User: The target is the addiction module toxin RelE: MYQILTTNEFDEKFNKLDKSVKIQIENEIEQLETNPYVGKSLGYKFFREKKVKNYRFYYLIYEEYVVVFVITISKKKDQQKAIDTIRVLIPYYREEIKKQFKQSSSKV

The starting antibody Fv is: VH: QVQLVQSGAEVKKPGASVKVSCKASGYTFTKYYIHWVRQAPGQGLEWMGRILAGNGETKYAPRLQDRVTMTRDTSTSTVYMELSSLRSEDTAVYYCARSRSITPMNYWGQGTTVTVSS VL: DVVMTQSPLSLPVTLGQPASISCKSSQSVGSIVRPNALHWFQQRPGQSPRRLIYKTSIQSSGVPDRFSGSGSGTDFTLKISRVEAEDVGVYYCMQDFFFPPTFGQGTRLEIK

Computed backbone of the complex, before any changes:
């Protein structure tokens, strides 16, 4: 089972969505725990998106740590901008994930 | 719909043990953690531990680890919490709660009152 | 263990008025890849706890929009924009970033 992590940006955008969209996104994220490769590849096997109504959410797969890291949400019109921004940040997120799994932290 | 139904109230003497059950329904039991949280009369909530229903892996609060045991039966979708060497300060309502990924403790059982008195 | 300190412990509020509950942690809660490990629960009289807000600001399903959460680091706040009679109860914050998970001592909300 993959552990699901989310950024602060995802949480803030997610919180502003309509309740029905929130429920659908939650269900899609829980499916990623068993198979994160069901999302559409975005140029790398580890970089994927899922569509929910007129929104998309974007995530990175870290097989070494068995982690899915959900980065942000966008509308269709902002899809390419979101993809380009995340692509630039891939090395930064890799380092932050490494820090998390090298440090002691609680998990419920 | 998700439900967690707990066993009935218990009255115990100091030094005894108690075993409380939590029967789950309405979801895939093996994919979720069940947490146990207790509340002494007039007091706040205290986390006791959790079990992953699928493989039986447990983690216990350090204050209770010598006295608490959590188990599960996947054939009945039931989790058990056993607390040994009971003391009067163990008098509380004991709750089970379900957790996964980004949905921490989103469903709670109705609670089980355990009274420890001489 | 991380200590979660709530204030006030008792909160009398007039119906229809706003309410604010503070929760402060003894250590900074969260990281870049695991932010917002702070959650809020409501316990109405005689009932089991109910999750209101998770990950600092996300409303649980079925929770009225008048409940909102905010904060980061060591300082977190639960706000009720207009208190209703059904809001009577005890409110708990909980952190699950550090092991073991720990709750605040609770804030009792009453209608005056």
């Amino acid at each position: 089972m993959y552990q699901i992590l989310t950024t602060n940006e995802f949480d803030e955008k997610f919180n502003k969505l309509d309740k029905s969209v929130k429920i659908q996104i939650e269900n899609e994220i829980e499916q990623l725990e068993t198979n994160p490769y069901v999302g559409k590849s975005l140029g790398y096997k580890f970089f994927r998106e899922k569509k929910v109504k007129n929104y998309r959410f974007y995530y990175l797969i870290y097989e070494e740590y068995v982690v899915v890291f959900v980065i942000t949400i966008s509308k269709k019109k902002d899809q390419q901008k979101a993809i380009d921004t995340i692509r630039v940040l891939i090395p930064y997120y890799r380092e932050e994930i490494k820090k998390q799994f090298k440090q002691s932290s609680s998990k419920v | 719909q998700v439900q967690l139904v707990q066993s009935g109230a218990e009255v115990k003497k100091p030094g005894a043990s108690v075993k409380v059950s939590c029967k789950a329904s309405g979801y895939t039991f093996t994919k979720y953690y069940i947490h146990w949280v207790r509340q002494a009369p007039g007091q706040g909530l205290e986390w006791m531990g959790r079990i992953l229903a699928g493989n039986g892996e447990t983690k216990y609060a350090p204050r209770l680890q010598d006295r608490v045991t959590m188990t599960r039966d996947t054939s009945t979708s039931t989790v058990y919490m056993e607390l040994s060497s009971l003391r009067s300060e163990d008098t509380a309502v004991y709750y089970c709660a379900r957790s996964r990924s980004i949905t921490p403790m989103n469903y709670w059982g109705q609670g089980t009152t355990v009274t420890v008195s001489s | 263990d991380v200590v979660m300190t709530q204030s006030p412990l008792s909160l009398p509020v007039t119906l229809g008025q706003p309410a604010s509950i503070s929760c402060k942690s003894s250590q900074s809660v969260g990281s870049i890849v695991r932010p917002n490990a702070l959650h809020w629960f409501q316990q109405r009289p005689g009932q089991s706890p109910r999750r209101l807000i998770y990950k600092t600001s996300i409303q649980s399903s079925g929770v009225p929009d008048r409940f909102s959460g905010s904060g980061s680091g060591t300082d977190f706040t639960l706000k009720i924009s207009r208190v209703e009679a059904e809001d009577v109860g005890v409110y708990y914050c909980m952190q699950d970033f550090f092991f073991p998970p720990t709750f605040g001592q609770g804030t009792r909300l009453e209608i005056k």

Expert: All structures and binding effects discussed here are predicted by computation, not measured in a laboratory.

User: With H: and L: marking the antibody chains, each numbered sequentially, and target residues unprefixed, what does H:S101->L do?

Expert: This CDR-H3 serine rests against I4 and hydrogen-bonds to E33. The substitution is predicted to be strongly deleterious, and no reliable binding pose emerges. Leucine cannot replace the hydroxyl's bond and probably crowds the site.

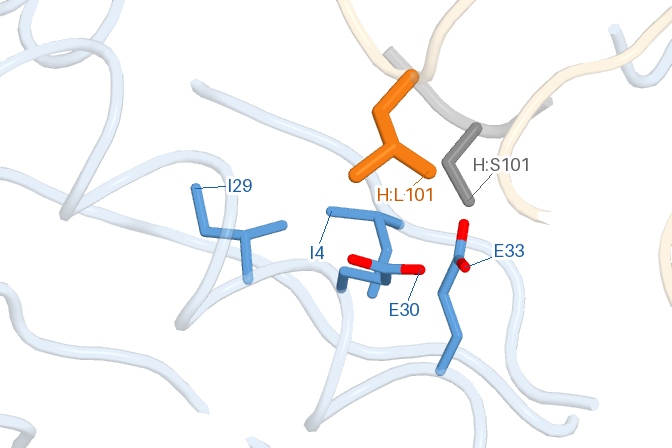
H:S101->L near I4 and E33, with the old side chain gray, the new one orange and target residues blue. Dashes in these pictures mark polar contacts in a single prediction; the discussion ignores those that don't recur across predictions.

User: What about H:R50->K?

Expert: In CDR-H2, the arginine lies against V108. The change is predicted to be neutral, so the parent sequence stays. Lysine hydrogen-bonds to the V108 backbone, but losses elsewhere, including light-chain bonds to S106, may cancel that gain.

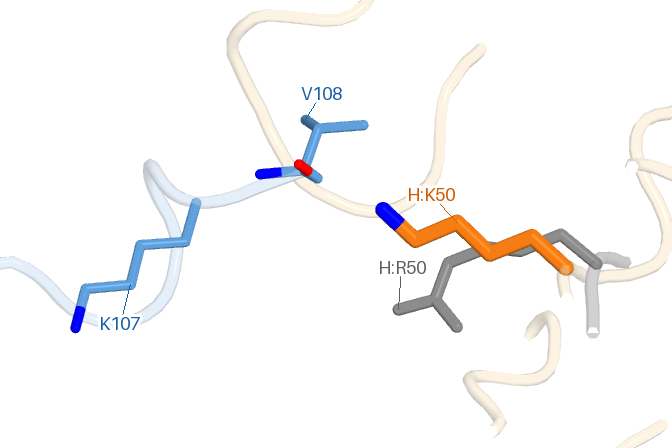
H:R50->K beside K107 and V108.

User: And H:R100->Y?

Expert: This CDR-H3 arginine forms a salt bridge with E33. Tyrosine is expected to hurt. The model cannot place the variant with confidence, plausibly because an uncharged ring gives up the attraction to the glutamate.

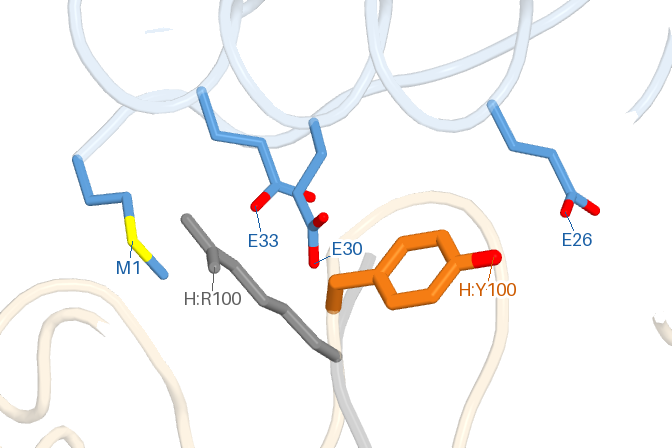
H:R100->Y with E26, E30 and E33.

User: How does L:S31->T fare?

Expert: The serine, in CDR-L1, hydrogen-bonds to Q100. Threonine is predicted to be neutral and is not kept. It makes the same bond, which probably explains the tolerance despite some shifted contacts elsewhere.

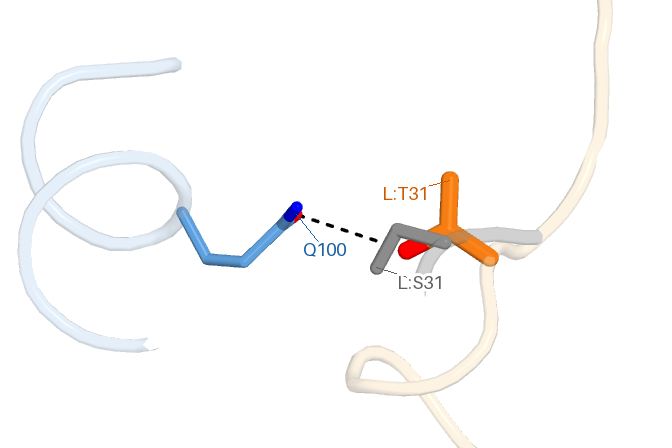
L:S31->T next to Q100.

User: What happens with L:I58->Q/L:F99->Y?

Expert: L:I58 in CDR-L2 contacts D11 and F14, while L:F99 in CDR-L3 touches S106 and bonds to it through its own backbone. The pair is expected to neither help nor hurt, leaving the parent sequence unchanged. Glutamine bonds to the D11 backbone and meets N15, whereas tyrosine only grazes S106, so gains and losses may balance.

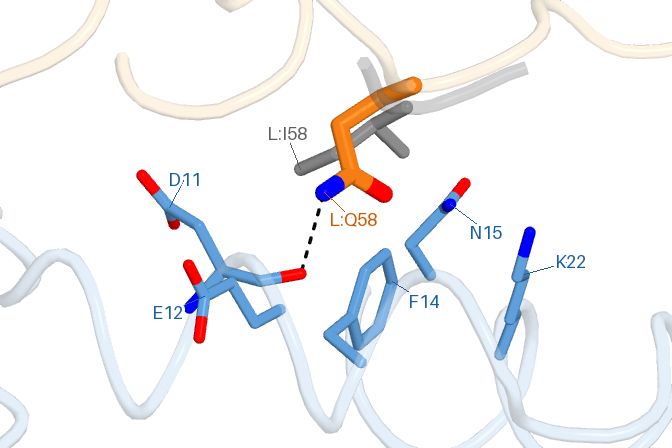
L:I58->Q among D11, F14 and N15.

User: What does L:P101->L do?

Expert: This CDR-L3 proline sits against V108. Leucine is predicted to be beneficial and enters the parent sequence. It hardly reaches V108 in this variant, but L:F97 gains contact with K107 and a backbone-to-backbone bond with V108. Removing proline's constraint may let the loop fit the target's tail differently.

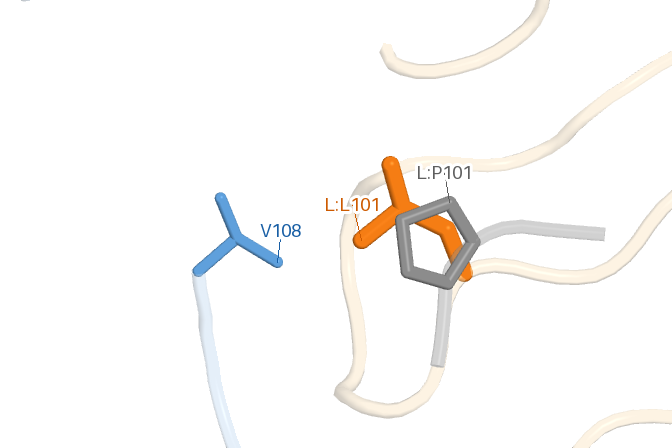
L:P101->L beside V108.

User: And H:R50->V/L:K55->H?

Expert: H:R50 now only brushes V108, while L:K55 in CDR-L2 hydrogen-bonds to T6 and forms a salt bridge with D11. By the model, this variant is less likely to bind. Valine has no lasting target contact, and histidine scarcely reaches T6 or D11. Losing lysine's bonds is a plausible cause, though the two substitutions are not separated here.

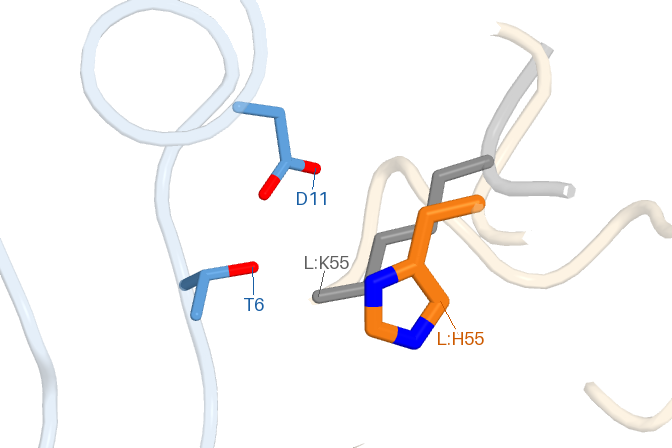
L:K55->H facing T6 and D11.

User: What about L:K55->G alone?

Expert: It removes the same link to T6 and D11, and is predicted to be deleterious. Glycine makes no stable contact with the target. Together with the histidine variant, this suggests the site favors lysine's reach and positive charge.

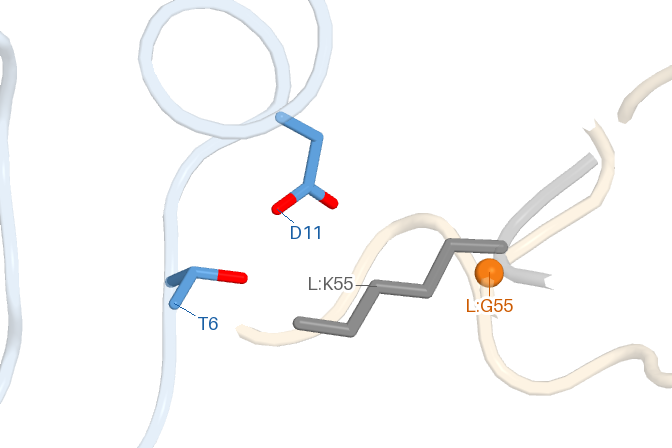
L:K55->G with T6 and D11.

User: How does H:K31->D/L:R34->N compare?

Expert: H:K31 in CDR-H1 has marginal contact with M1 and T34, and L:R34 in CDR-L1 leans on L5. The pair is expected to help, and both join the parent sequence. The new residues keep much the same contacts, while H:L52 meets M1, L:I58 meets F14 and the H:S101 backbone bonds to E33. The interface may settle more closely overall, but neither substitution can be credited alone.

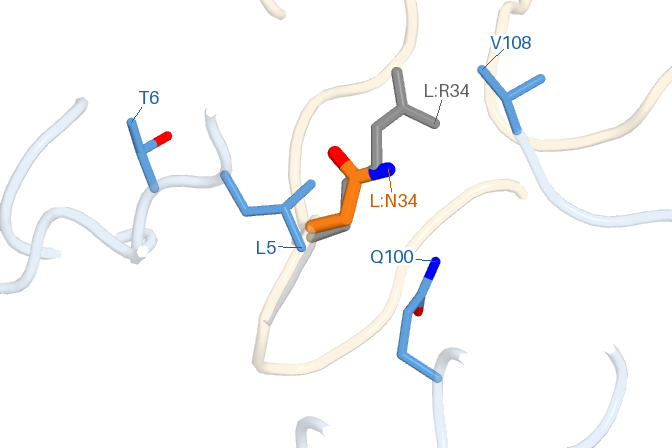
L:R34->N near L5, T6 and Q100.

User: What is the effect of L:Y54->H?

Expert: This framework tyrosine hydrogen-bonds to E26. Histidine is predicted to be deleterious. It holds no consistent contact with the target, probably because it is too short to reach the glutamate.

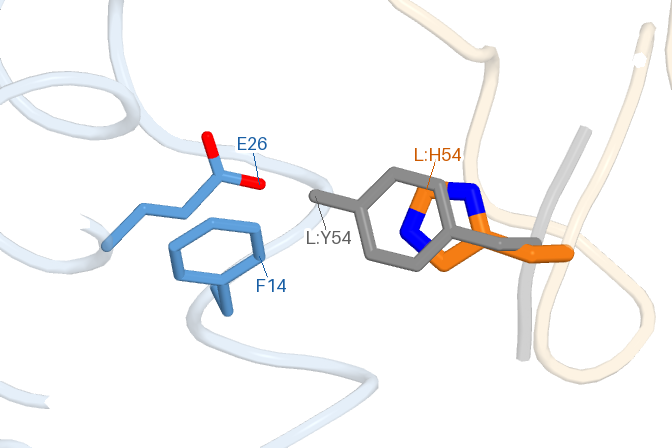
L:Y54->H with F14 and E26.

User: And L:N34->Q?

Expert: The asparagine rests on L5. With glutamine, the model finds the antibody less likely to bind. It keeps L5 and adds a hydrogen bond to Q100, but contacts elsewhere with M1, E33 and V108 disappear. The longer side chain may gain its bond at the expense of the wider fit.

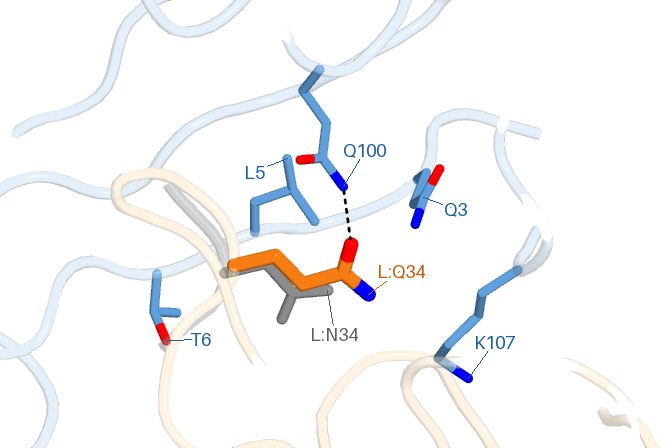
L:N34->Q near L5 and Q100.

User: What about L:V33->H/L:S57->D?

Expert: L:V33 in CDR-L1 nestles among L5, F69, E96, I97 and Q100, and L:S57 in CDR-L2 hydrogen-bonds to N15. The pair is expected to hurt badly, and no dependable pose is found. Histidine may be too large and polar for valine's largely hydrophobic pocket, or aspartate may repel D11 and E12. Both could contribute.

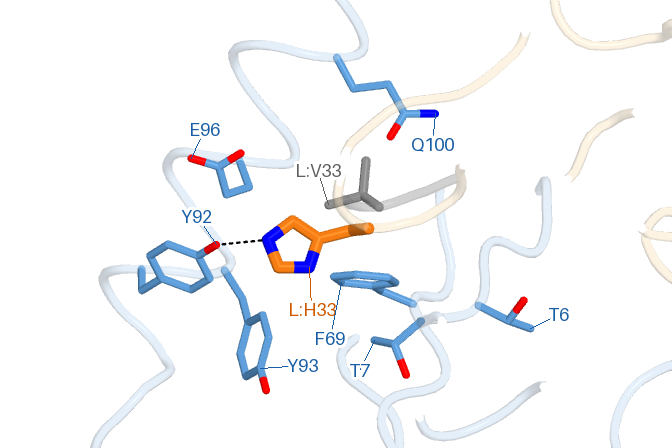
L:V33->H among F69, Y92, E96 and Q100.

User: What does L:S57->F do?

Expert: The serine bonds to N15 through both backbone and side chain. Phenylalanine is predicted to be beneficial and is carried into the parent sequence. Its ring lies across D11, E12 and N15, suggesting that covering this helix surface is worth more than the lost hydrogen bonds. Even polar residues offer carbon atoms to pack against.

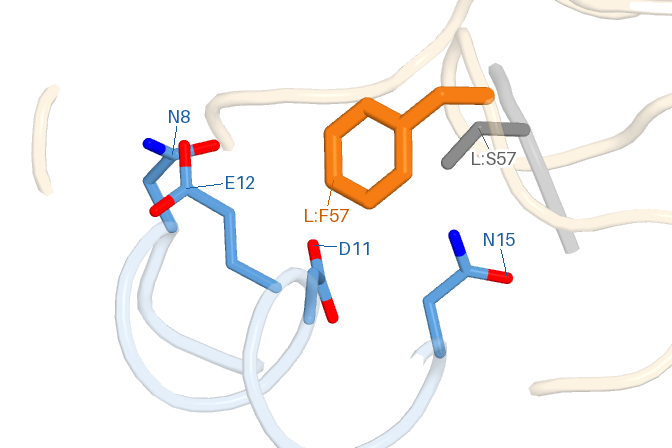
L:S57->F alongside D11, E12 and N15.

User: How about L:N36->I?

Expert: This CDR-L1 asparagine hydrogen-bonds to N8 and D11. The variant is far less likely to bind, by the model. Isoleucine only skims N8, and its lack of a polar group for either bond is the likely reason.

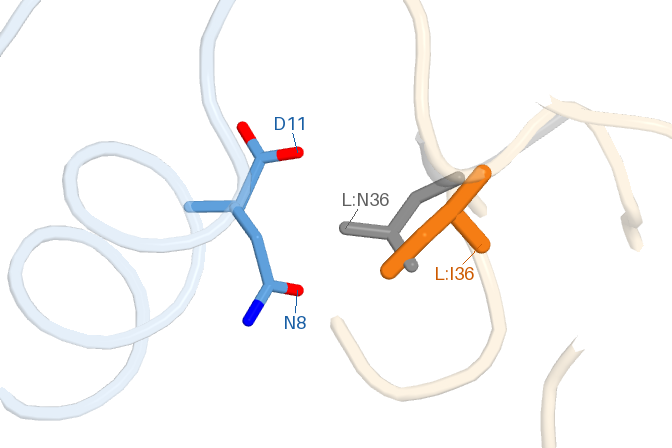
L:N36->I facing N8 and D11.

User: And H:R50->W/L:N36->L?

Expert: H:R50 makes slight contact with V108, and L:N36 again bonds to N8 and D11. The combination is predicted to be strongly deleterious. Tryptophan lies against V108 and bonds to its backbone, while leucine touches N8 and D11 without hydrogen bonding. Given the isoleucine result, packing probably cannot replace asparagine's bonds, although tryptophan's own effect is unresolved.

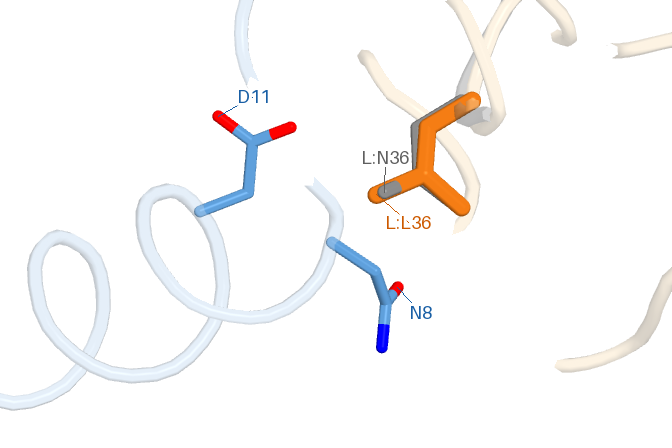
L:N36->L with N8 and D11.

User: What happens with L:N34->I?

Expert: The asparagine still contacts L5. Isoleucine is predicted to be neutral and is not adopted. It touches L5, Q100 and K107, and the contacts do not explain why this brings no gain. Since glutamine fares worse, length may matter more than polarity here.

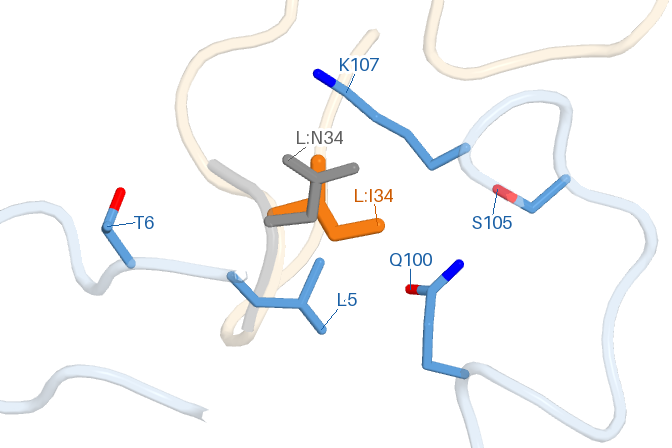
L:N34->I near L5, Q100 and K107.

User: Which design is best overall?

Expert: The one carrying H:K31->D/L:R34->N/L:S57->F/L:P101->L. By the model, it is much more likely to bind than the starting antibody, and its interface is predicted with confidence. Its sequence is: VH: QVQLVQSGAEVKKPGASVKVSCKASGYTFTDYYIHWVRQAPGQGLEWMGRILAGNGETKYAPRLQDRVTMTRDTSTSTVYMELSSLRSEDTAVYYCARSRSITPMNYWGQGTTVTVSS VL: DVVMTQSPLSLPVTLGQPASISCKSSQSVGSIVNPNALHWFQQRPGQSPRRLIYKTFIQSSGVPDRFSGSGSGTDFTLKISRVEAEDVGVYYCMQDFFFPLTFGQGTRLEIK

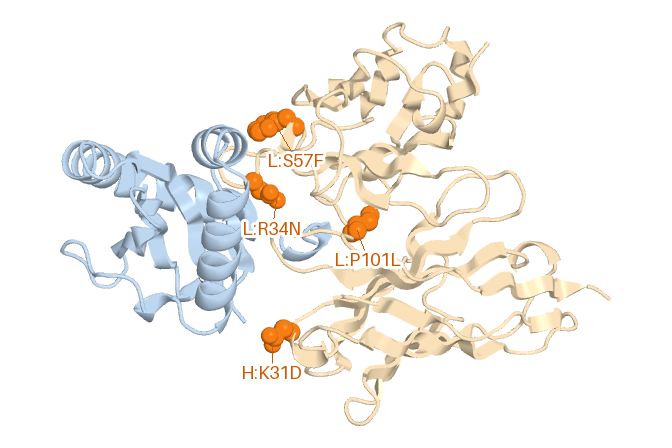
The whole final complex, with RelE pale blue, the antibody pale orange and the substituted side chains as orange spheres.

User: What does this target want from a binder?

Expert: The predictions favor well-placed polar partners for RelE's acidic residues. In CDR-H3, that means a positive charge at H:100 facing E30 and E33, and a small hydroxyl at H:101 by I4 and E33. In the light chain, they favor asparagine at L:36 for N8 and D11, tyrosine at L:54 for E26, and lysine at L:55 near T6 and D11.

They also favor an aromatic ring at L:57 and leucine over proline at L:101. A compact side chain at L:34 and a small hydrophobic one at L:33 appear suitable, though that evidence rests partly or wholly on paired substitutions. They argue against glutamine at L:34, extra bulk at H:101, shorter side chains at L:54 or L:55, and trading the polar groups at L:36 or H:100 for hydrophobic surface.